Biochemist: A lone tryptophan sits in a loop beside the strands of our site on a DUF503 domain-containing protein from Chloroflexota. The binder is a nanobody, numbered sequentially along its chain.

Target: MHLGVCRIMLHLPDSASLKDKRQVSRSLTTRIRNTFNVAVAEVEDQELWQRLTLAICCVSTDPTHANEMVSKVVAFVEEYRRDLELLDYQTEIISGV

Starting nanobody: QVQLQESGGGSVQAGGSLRLSCVASGSGFSLYRMDWYRQAPGKQRELVAGITKDGKIYYGDFVKGRFTISRDNAKNTVYLQMDSLKPEDTAVYYCAALRWLGALRSESYWGHGTQVTVSS

The two are predicted to dock like this:
Amino acid sequence: MHLGVCRIMLHLPDSASLKDKRQVSRSLTTRIRNTFNVAVAEVEDQELWQRLTLAICCVSTDPTHANEMVSKVVAFVEEYRRDLELLDYQTEIISGV
Amino acid sequence: QVQLQESGGGSVQAGGSLRLSCVASGSGFSLYRMDWYRQAPGKQRELVAGITKDGKIYYGDFVKGRFTISRDNAKNTVYLQMDSLKPEDTAVYYCAALRWLGALRSESYWGHGTQVTVSS
């Protein structure tokens, strides 16, 4: 059994408050959950209203499929909204779980 | 382990300029994202600027083109050029280093800060 995990860091240049960030976070996490068979949550830096870090996880019996799924999520996030800027991402396949 | 030391703070009149430096000791500087934060008395810490290991740059909304971040990996140093300073820029400015260790873990380190005071 394999876990595909991914962490994505976004810059929100137009966010002026934690309320603005929470709106973006809820909208984006809802869209990801509705589009892909993955778990998603906001992690790290929750008090920083211009930074949004997401963690994504999926499970598969095929490590190539797990990697493909998390890669599709990254591509989706990168193209989702032009008012969000992808700063960094890191993916990892965890096997033997 | 990384230790960070800020310098270049001081007092300046409104409209003036300062250049902050943050020197990192330890190994692996080129692997870190480097951020500048600031904190005024009684306020929350806020992002000023950041630069990724790959050179992508981001700014806080209040910067509006007045500040420029850069890094020199050969000198283990990140810079913040601050132009057109305003009294509301008065704060302690902190350097921070962050890297991810895979998708699940991270390291972060903070400097001690340097005071910037802008008088009207």
């Amino acid at each position: 059994m394999h876990l595909g995990v991914c962490r994505i860091m976004l810059h929100l240049p137009d966010s002026a408050s934690l309320k603005d960030k929470r709106q973006v976070s809820r909208s984006l996490t809802t869209r990801i959950r509705n589009t892909f068979n993955v778990a998603v949550a906001e992690v790290e830096d929750q008090e920083l209203w211009q930074r949004l870090t997401l963690a994504i996880c999926c499970v598969s019996t095929d490590p190539t499929h797990a990697n493909e799924m998390v890669s599709k999520v990254v591509a989706f996030v990168e193209e989702y909204r032009r008012d969000l800027e992808l700063l960094d991402y890191q993916t990892e396949i965890i096997s033997g779980v | 382990q990384v230790q960070l030391q800020e310098s270049g703070g001081g007092s300046v009149q409104a409209g003036g300029s300062l250049r902050l430096s943050c020197v990192a000791s330890g190994s692996g500087f080129s692997l870190y994202r480097m951020d500048w934060y600031r904190q005024a008395p009684g306020k929350q810490r806020e992002l000023v600027a950041g630069i990724t290991k790959d050179g992508k740059i981001y700014y806080g909304d209040f910067v509006k083109g007045r500040f420029t971040i850069s890094r020199d990996n050969a000198k283990n140093t990140v810079y913040l050029q601050m132009d057109s300073l305003k009294p509301e820029d008065t704060a302690v400015y902190y350097c921070a280093a962050l890297r991810w260790l895979g998708a699940l873990r991270s390291e972060s380190y903070w400097g001690h800060g340097t005071q910037v005071t802008v008088s009207s």

Structural biologist: Every structure and effect here comes from comparing computed models, not from measurement.

Biochemist: Before I order Y58→I/Y59→L in CDR2, does it hurt binding?

Structural biologist: Yes, predicted binding suffers, so the start remains the running best. Y58 lies against target H11, R51 and L87, hydrogen-bonding to R51; isoleucine reaches only target E85 and L87. Position 59 loses its faint contacts. Losing the ring at 58 may matter, but the swaps come together.

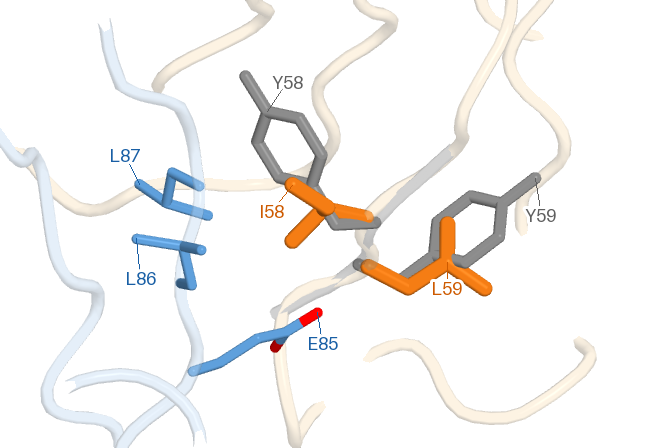
Y58→I/Y59→L near target E85, L86 and L87, with the old binder overlaid on the new pose, old side chains gray, new ones orange and target residues blue. Only one of the repeated predictions is pictured each time, with dashes for its possible hydrogen bonds; the text goes by what most predictions agree on, which may be fewer bonds.

Biochemist: Does Y58→F improve binding?

Structural biologist: No, it's predicted to be roughly neutral and isn't kept. Like isoleucine, phenylalanine meets target E85 and L87 and gives up the bond to target R51, suggesting that the hydroxyl is dispensable.

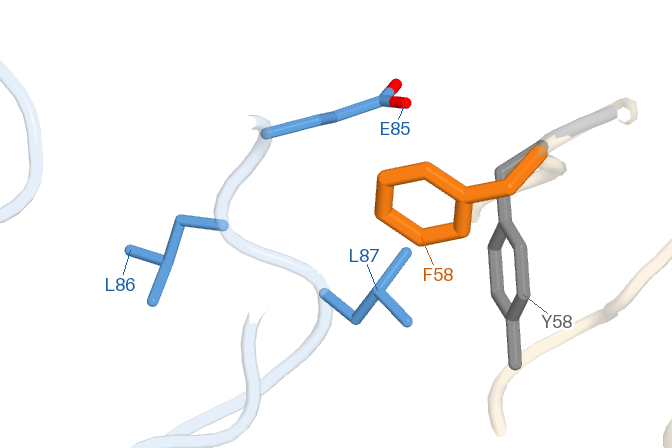
Y58→F near target E85, L86 and L87, with the old binder overlaid on the new pose.

Biochemist: I wonder whether Y59→I/L104→F makes a weaker binder.

Structural biologist: Stronger, in fact, by prediction, and it becomes the running best. In CDR3, L104 touches target V5 and I94 and makes a backbone hydrogen bond to R7; phenylalanine retains only I94. Binder I59 has no lasting contact. The pose shifts, bringing framework Q44 against target W49 and framework L47 against target H11. Neither swap can be credited alone.

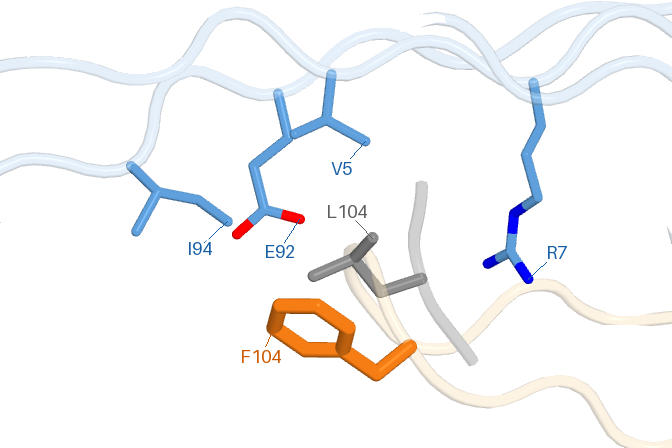
L104→F beside target V5, R7, E92 and I94.

Biochemist: Describe how Y58→F binds on this new background.

Structural biologist: About as the running best does in the model, so tyrosine stays. Its hydrogen bond, now to target H11, disappears, while the ring still meets target H11, E85 and L87.

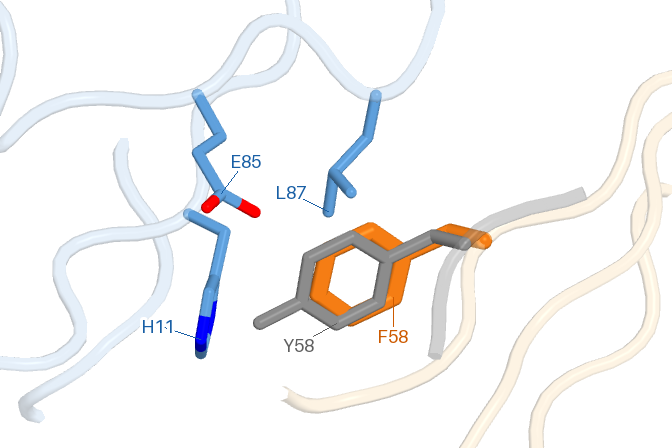
Y58→F beside target H11, E85 and L87.

Biochemist: Does W100→L in CDR3 leave binding unchanged?

Structural biologist: No, predicted binding drops sharply. Tryptophan spans target R7, M9, D88, Y89 and Q90 and hydrogen-bonds to E44. Leucine, smaller and without a side-chain donor, loses M9 and E44. It probably cannot cover this broad patch, and W100 stays.

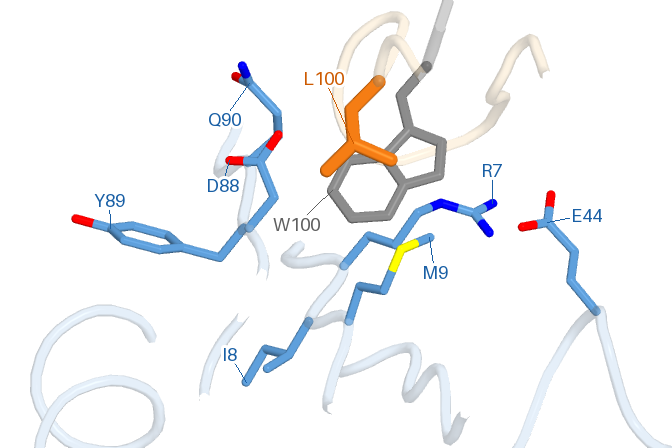
W100→L among target R7, M9, E44 and Q90.

Biochemist: Before D35→Y goes on the order sheet, does it hurt?

Structural biologist: Yes, modelled binding suffers, so aspartate stays. This CDR1 residue trades a salt bridge with target R51 for packing against target M9. Binder R33 gains a salt bridge to target D88, apparently too little compensation.

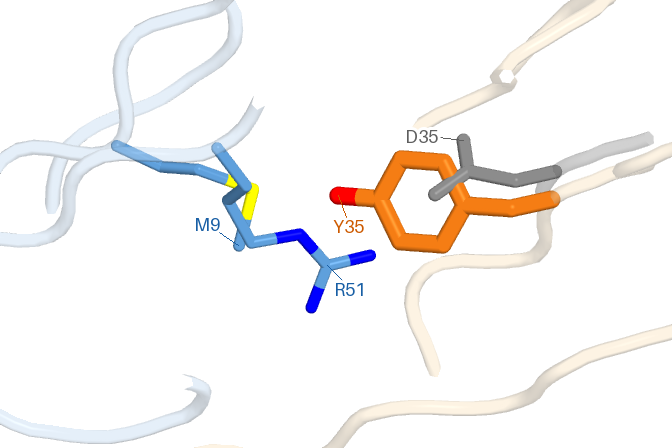
D35→Y beside target M9 and R51.

Biochemist: Does R33→Q in CDR1 improve binding?

Structural biologist: Yes, in the prediction, making this the running best. Glutamine still touches target M9 but lacks arginine's bond to the backbone of target L87. Framework Y37, E46 and L47 gain contacts with target L48, W49 and Q50, respectively, though some around target H11 go. The shorter, neutral side chain may let the framework settle against that loop.

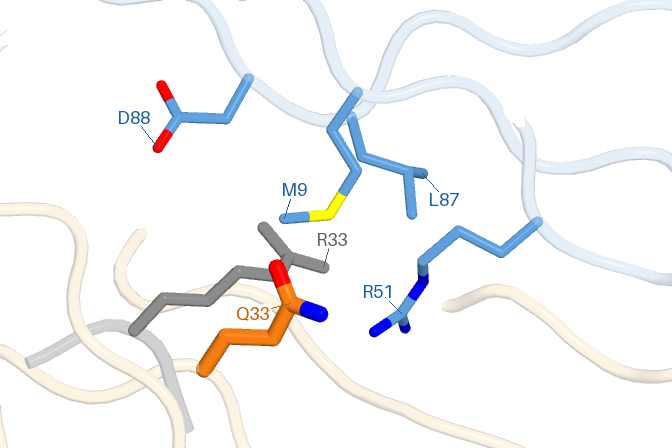
R33→Q near target M9, R51, L87 and D88.

Biochemist: Might D35→N/F104→Q make a weaker binder?

Structural biologist: Yes, far weaker by prediction, and neither is kept. The swaps remove the charge paired with target R51 and the ring now resting on target V5, E92 and I94. Either loss could matter, but no reliable pose emerges to show new contacts.

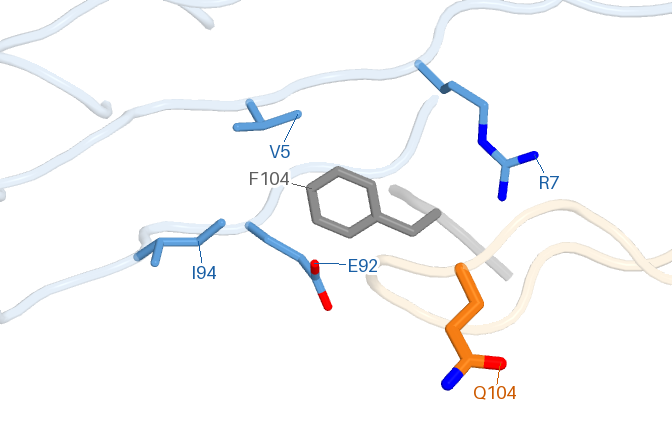
F104→Q overlaid on the earlier pose, near target V5, R7, E92 and I94.

Biochemist: How does W100→F/F104→L compare with the running best?

Structural biologist: It's expected to bind more weakly, so both are dropped. F100 keeps most of tryptophan's partners, exchanging target D88 for Y89. L104 loses target E92 but makes a backbone bond to target R7. Smaller side chains may fill the surface less well, though this round doesn't separate them.

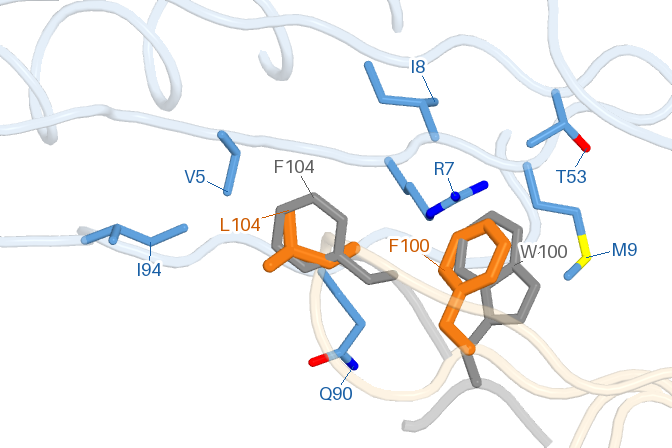
W100→F/F104→L among target V5, R7, M9, Q90 and I94.

Biochemist: Does F104→Y leave binding unchanged?

Structural biologist: No, computed binding goes down, so phenylalanine stays. Tyrosine keeps target E92 and I94 but loses V5, and framework D61 leaves target P13 and D14. A hydroxyl may suit this largely hydrophobic patch poorly.

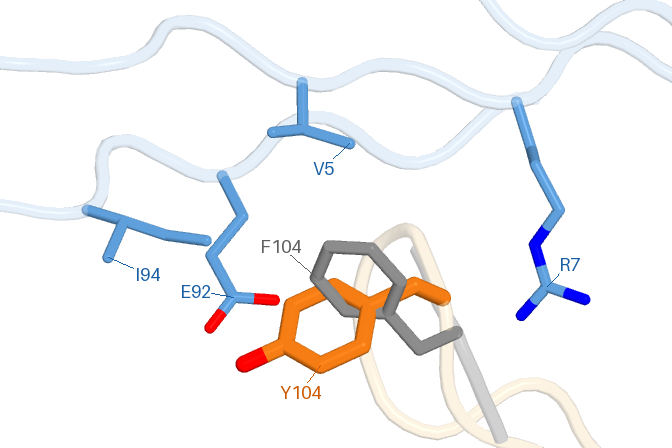
F104→Y beside target V5, R7, E92 and I94.

Biochemist: Before I order I57→P/Y58→F, does it hurt binding?

Structural biologist: No, it's actually predicted to help, and both join the running best. Position 57 has no steady target contact either way, and either ring at 58 rests on target H11 and L87, so contacts don't explain the gain. Proline might stiffen CDR2, but it isn't tested alone.

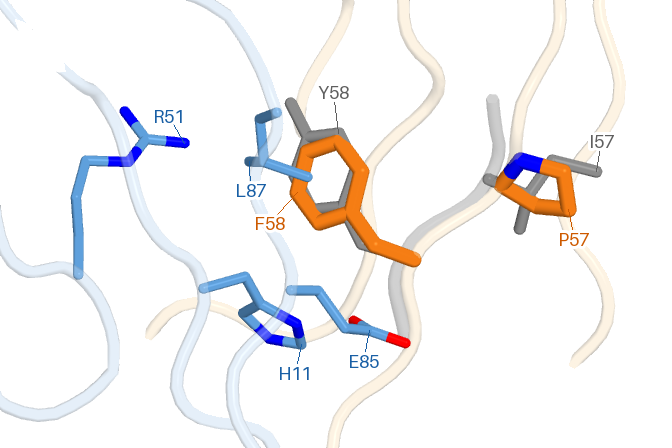
I57→P/Y58→F near target H11, R51, E85 and L87.

Biochemist: Does T52→I/F58→Q improve binding?

Structural biologist: No, predicted binding is much worse, and both are dropped. In CDR2, isoleucine presses on target L87, which threonine only grazes. Glutamine abandons target H11 and L87 to hydrogen-bond with R51. The pose shifts, and framework Y37 and Q44 lose their hold on target L48, R51 and W49. The ring may help seat the binder.

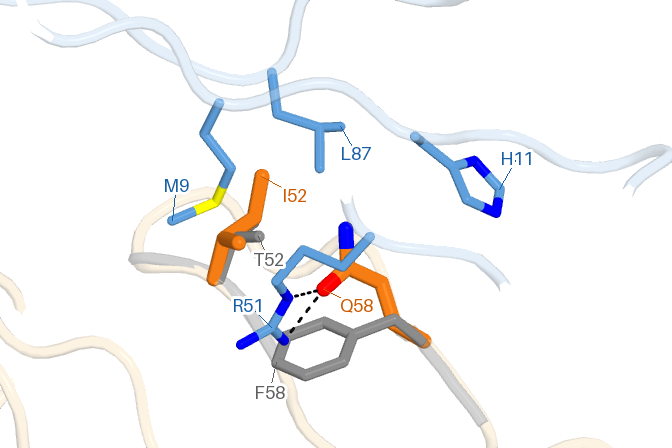
T52→I/F58→Q near target M9, H11, R51 and L87, with the old binder overlaid on the new pose.

Biochemist: Could you tell me whether Q33→R/T52→Q weakens the binder?

Structural biologist: Yes, greatly, by prediction, so neither stays. Binder Q33 only brushes target M9, R51 and L87, as T52 does L87. Longer side chains might crowd that area, but without a trustworthy pose this is conjecture.

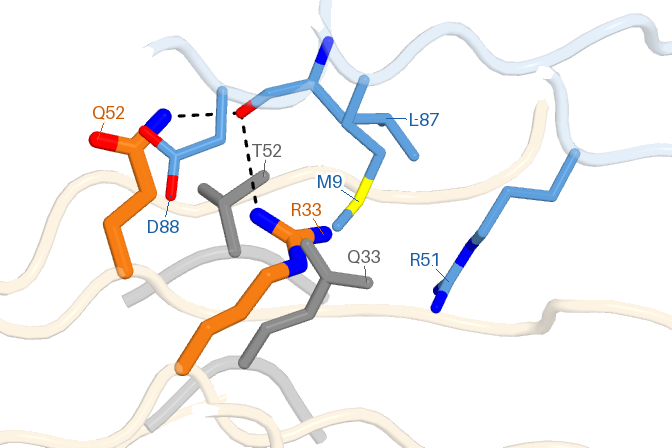
Q33→R/T52→Q near target M9, R51, L87 and D88.

Biochemist: Describe how F58→L/S106→K compares with the running best.

Structural biologist: It binds far more weakly in the model and is set aside. Leucine keeps target H11 but trades L87 for Q50 and R51. In CDR3, lysine replaces serine's hydrogen bond to target R7 with a salt bridge to target E44. The pose moves and framework Y37 and Q44 again lose contacts, which the new charge pair apparently cannot offset.

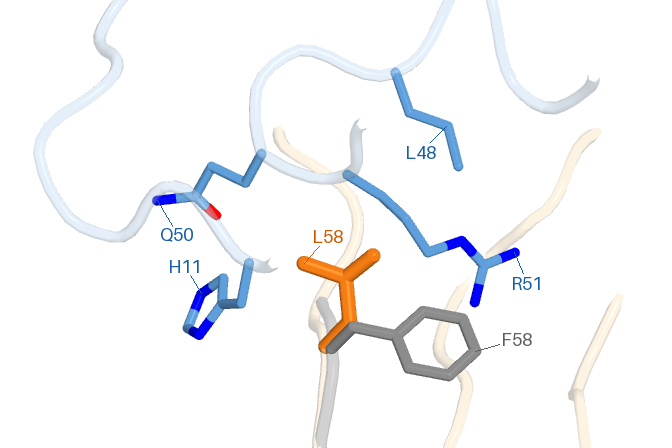
F58→L near target H11, L48, Q50 and R51, with the old binder overlaid on the new pose.

Biochemist: Does A103→G/R105→D in CDR3 leave binding unchanged?

Structural biologist: No, predicted binding falls steeply, and neither is kept. Glycine loses alanine's packing on target V5 and E92 and its backbone bond to R7. Position 105 keeps its own backbone bond to target R7. A floppier loop or the reversed charge could be responsible.

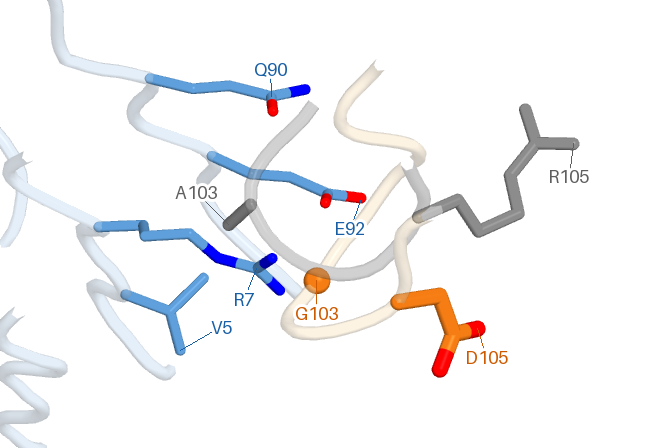
A103→G/R105→D beside target V5, R7, Q90 and E92.

Biochemist: Before I add K53→Y/F58→N to the order, does it hurt?

Structural biologist: Yes, expected binding suffers badly, so both are dropped. CDR2 gives up the lysine paired with target D88 and the ring covering target H11 and L87. Both losses are plausible causes, but the pose is too uncertain to interpret.

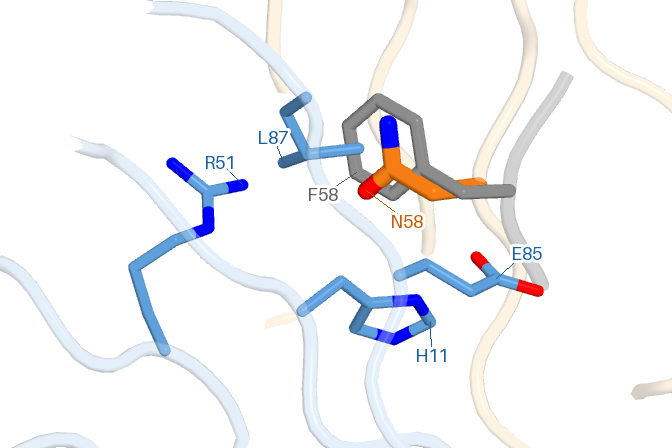
F58→N near target H11, R51, E85 and L87.

Biochemist: Does L98→F in CDR3 improve binding?

Structural biologist: No, it makes predicted binding far worse, so leucine stays. Both residues touch target M9, but binder A103 loses its packing on target V5 and E92, and binder S106 its bond to target R7. The extra bulk may displace the rest of the loop.

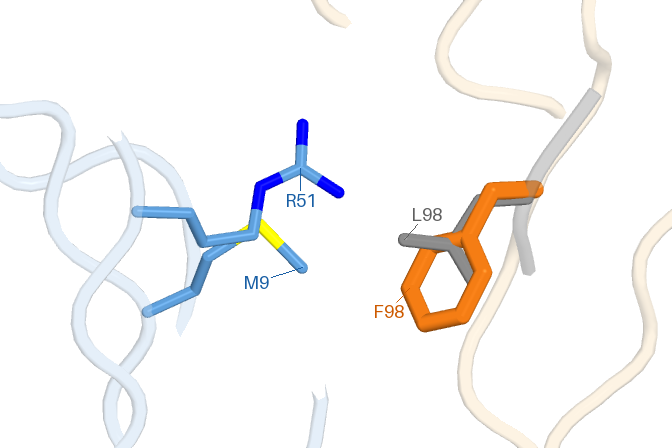
L98→F beside target M9 and R51.

Biochemist: Which design is best overall?

Structural biologist: The one carrying R33→Q/I57→P/Y58→F/Y59→I/L104→F, predicted to bind far better than the start.

Final nanobody: QVQLQESGGGSVQAGGSLRLSCVASGSGFSLYQMDWYRQAPGKQRELVAGITKDGKPFIGDFVKGRFTISRDNAKNTVYLQMDSLKPEDTAVYYCAALRWLGAFRSESYWGHGTQVTVSS

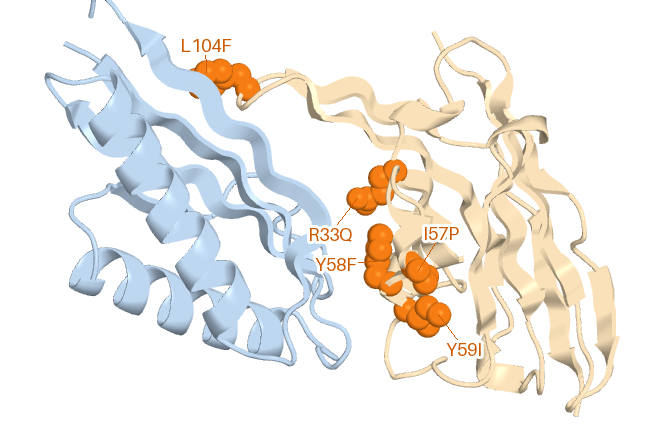
The final complex, with the target pale blue, the binder pale orange and side chains that differ from the start as orange spheres.

Biochemist: What does this target want from a binder?

Structural biologist: The predictions favor a CDR3 fitted closely to the target's strands: leucine at 98 on M9, tryptophan at 100 across R7, M9 and Q90, and alanine at 103 with phenylalanine at 104 over the V5, E92 and I94 patch. That loop's backbone and S106 hydrogen-bond to target R7.

They also favor an aromatic ring at 58 against target H11 and L87, aspartate at 35 opposite target R51, and glutamine over arginine at 33. Binder K53 pairs with target D88, though its contribution isn't isolated, and the framework holds the loop around target W49.

They argue against shrinking 100, enlarging 98, adding polarity at 104 or removing the charge at 35. Every variant without a ring at 58 also fares worse, although each carries a second swap.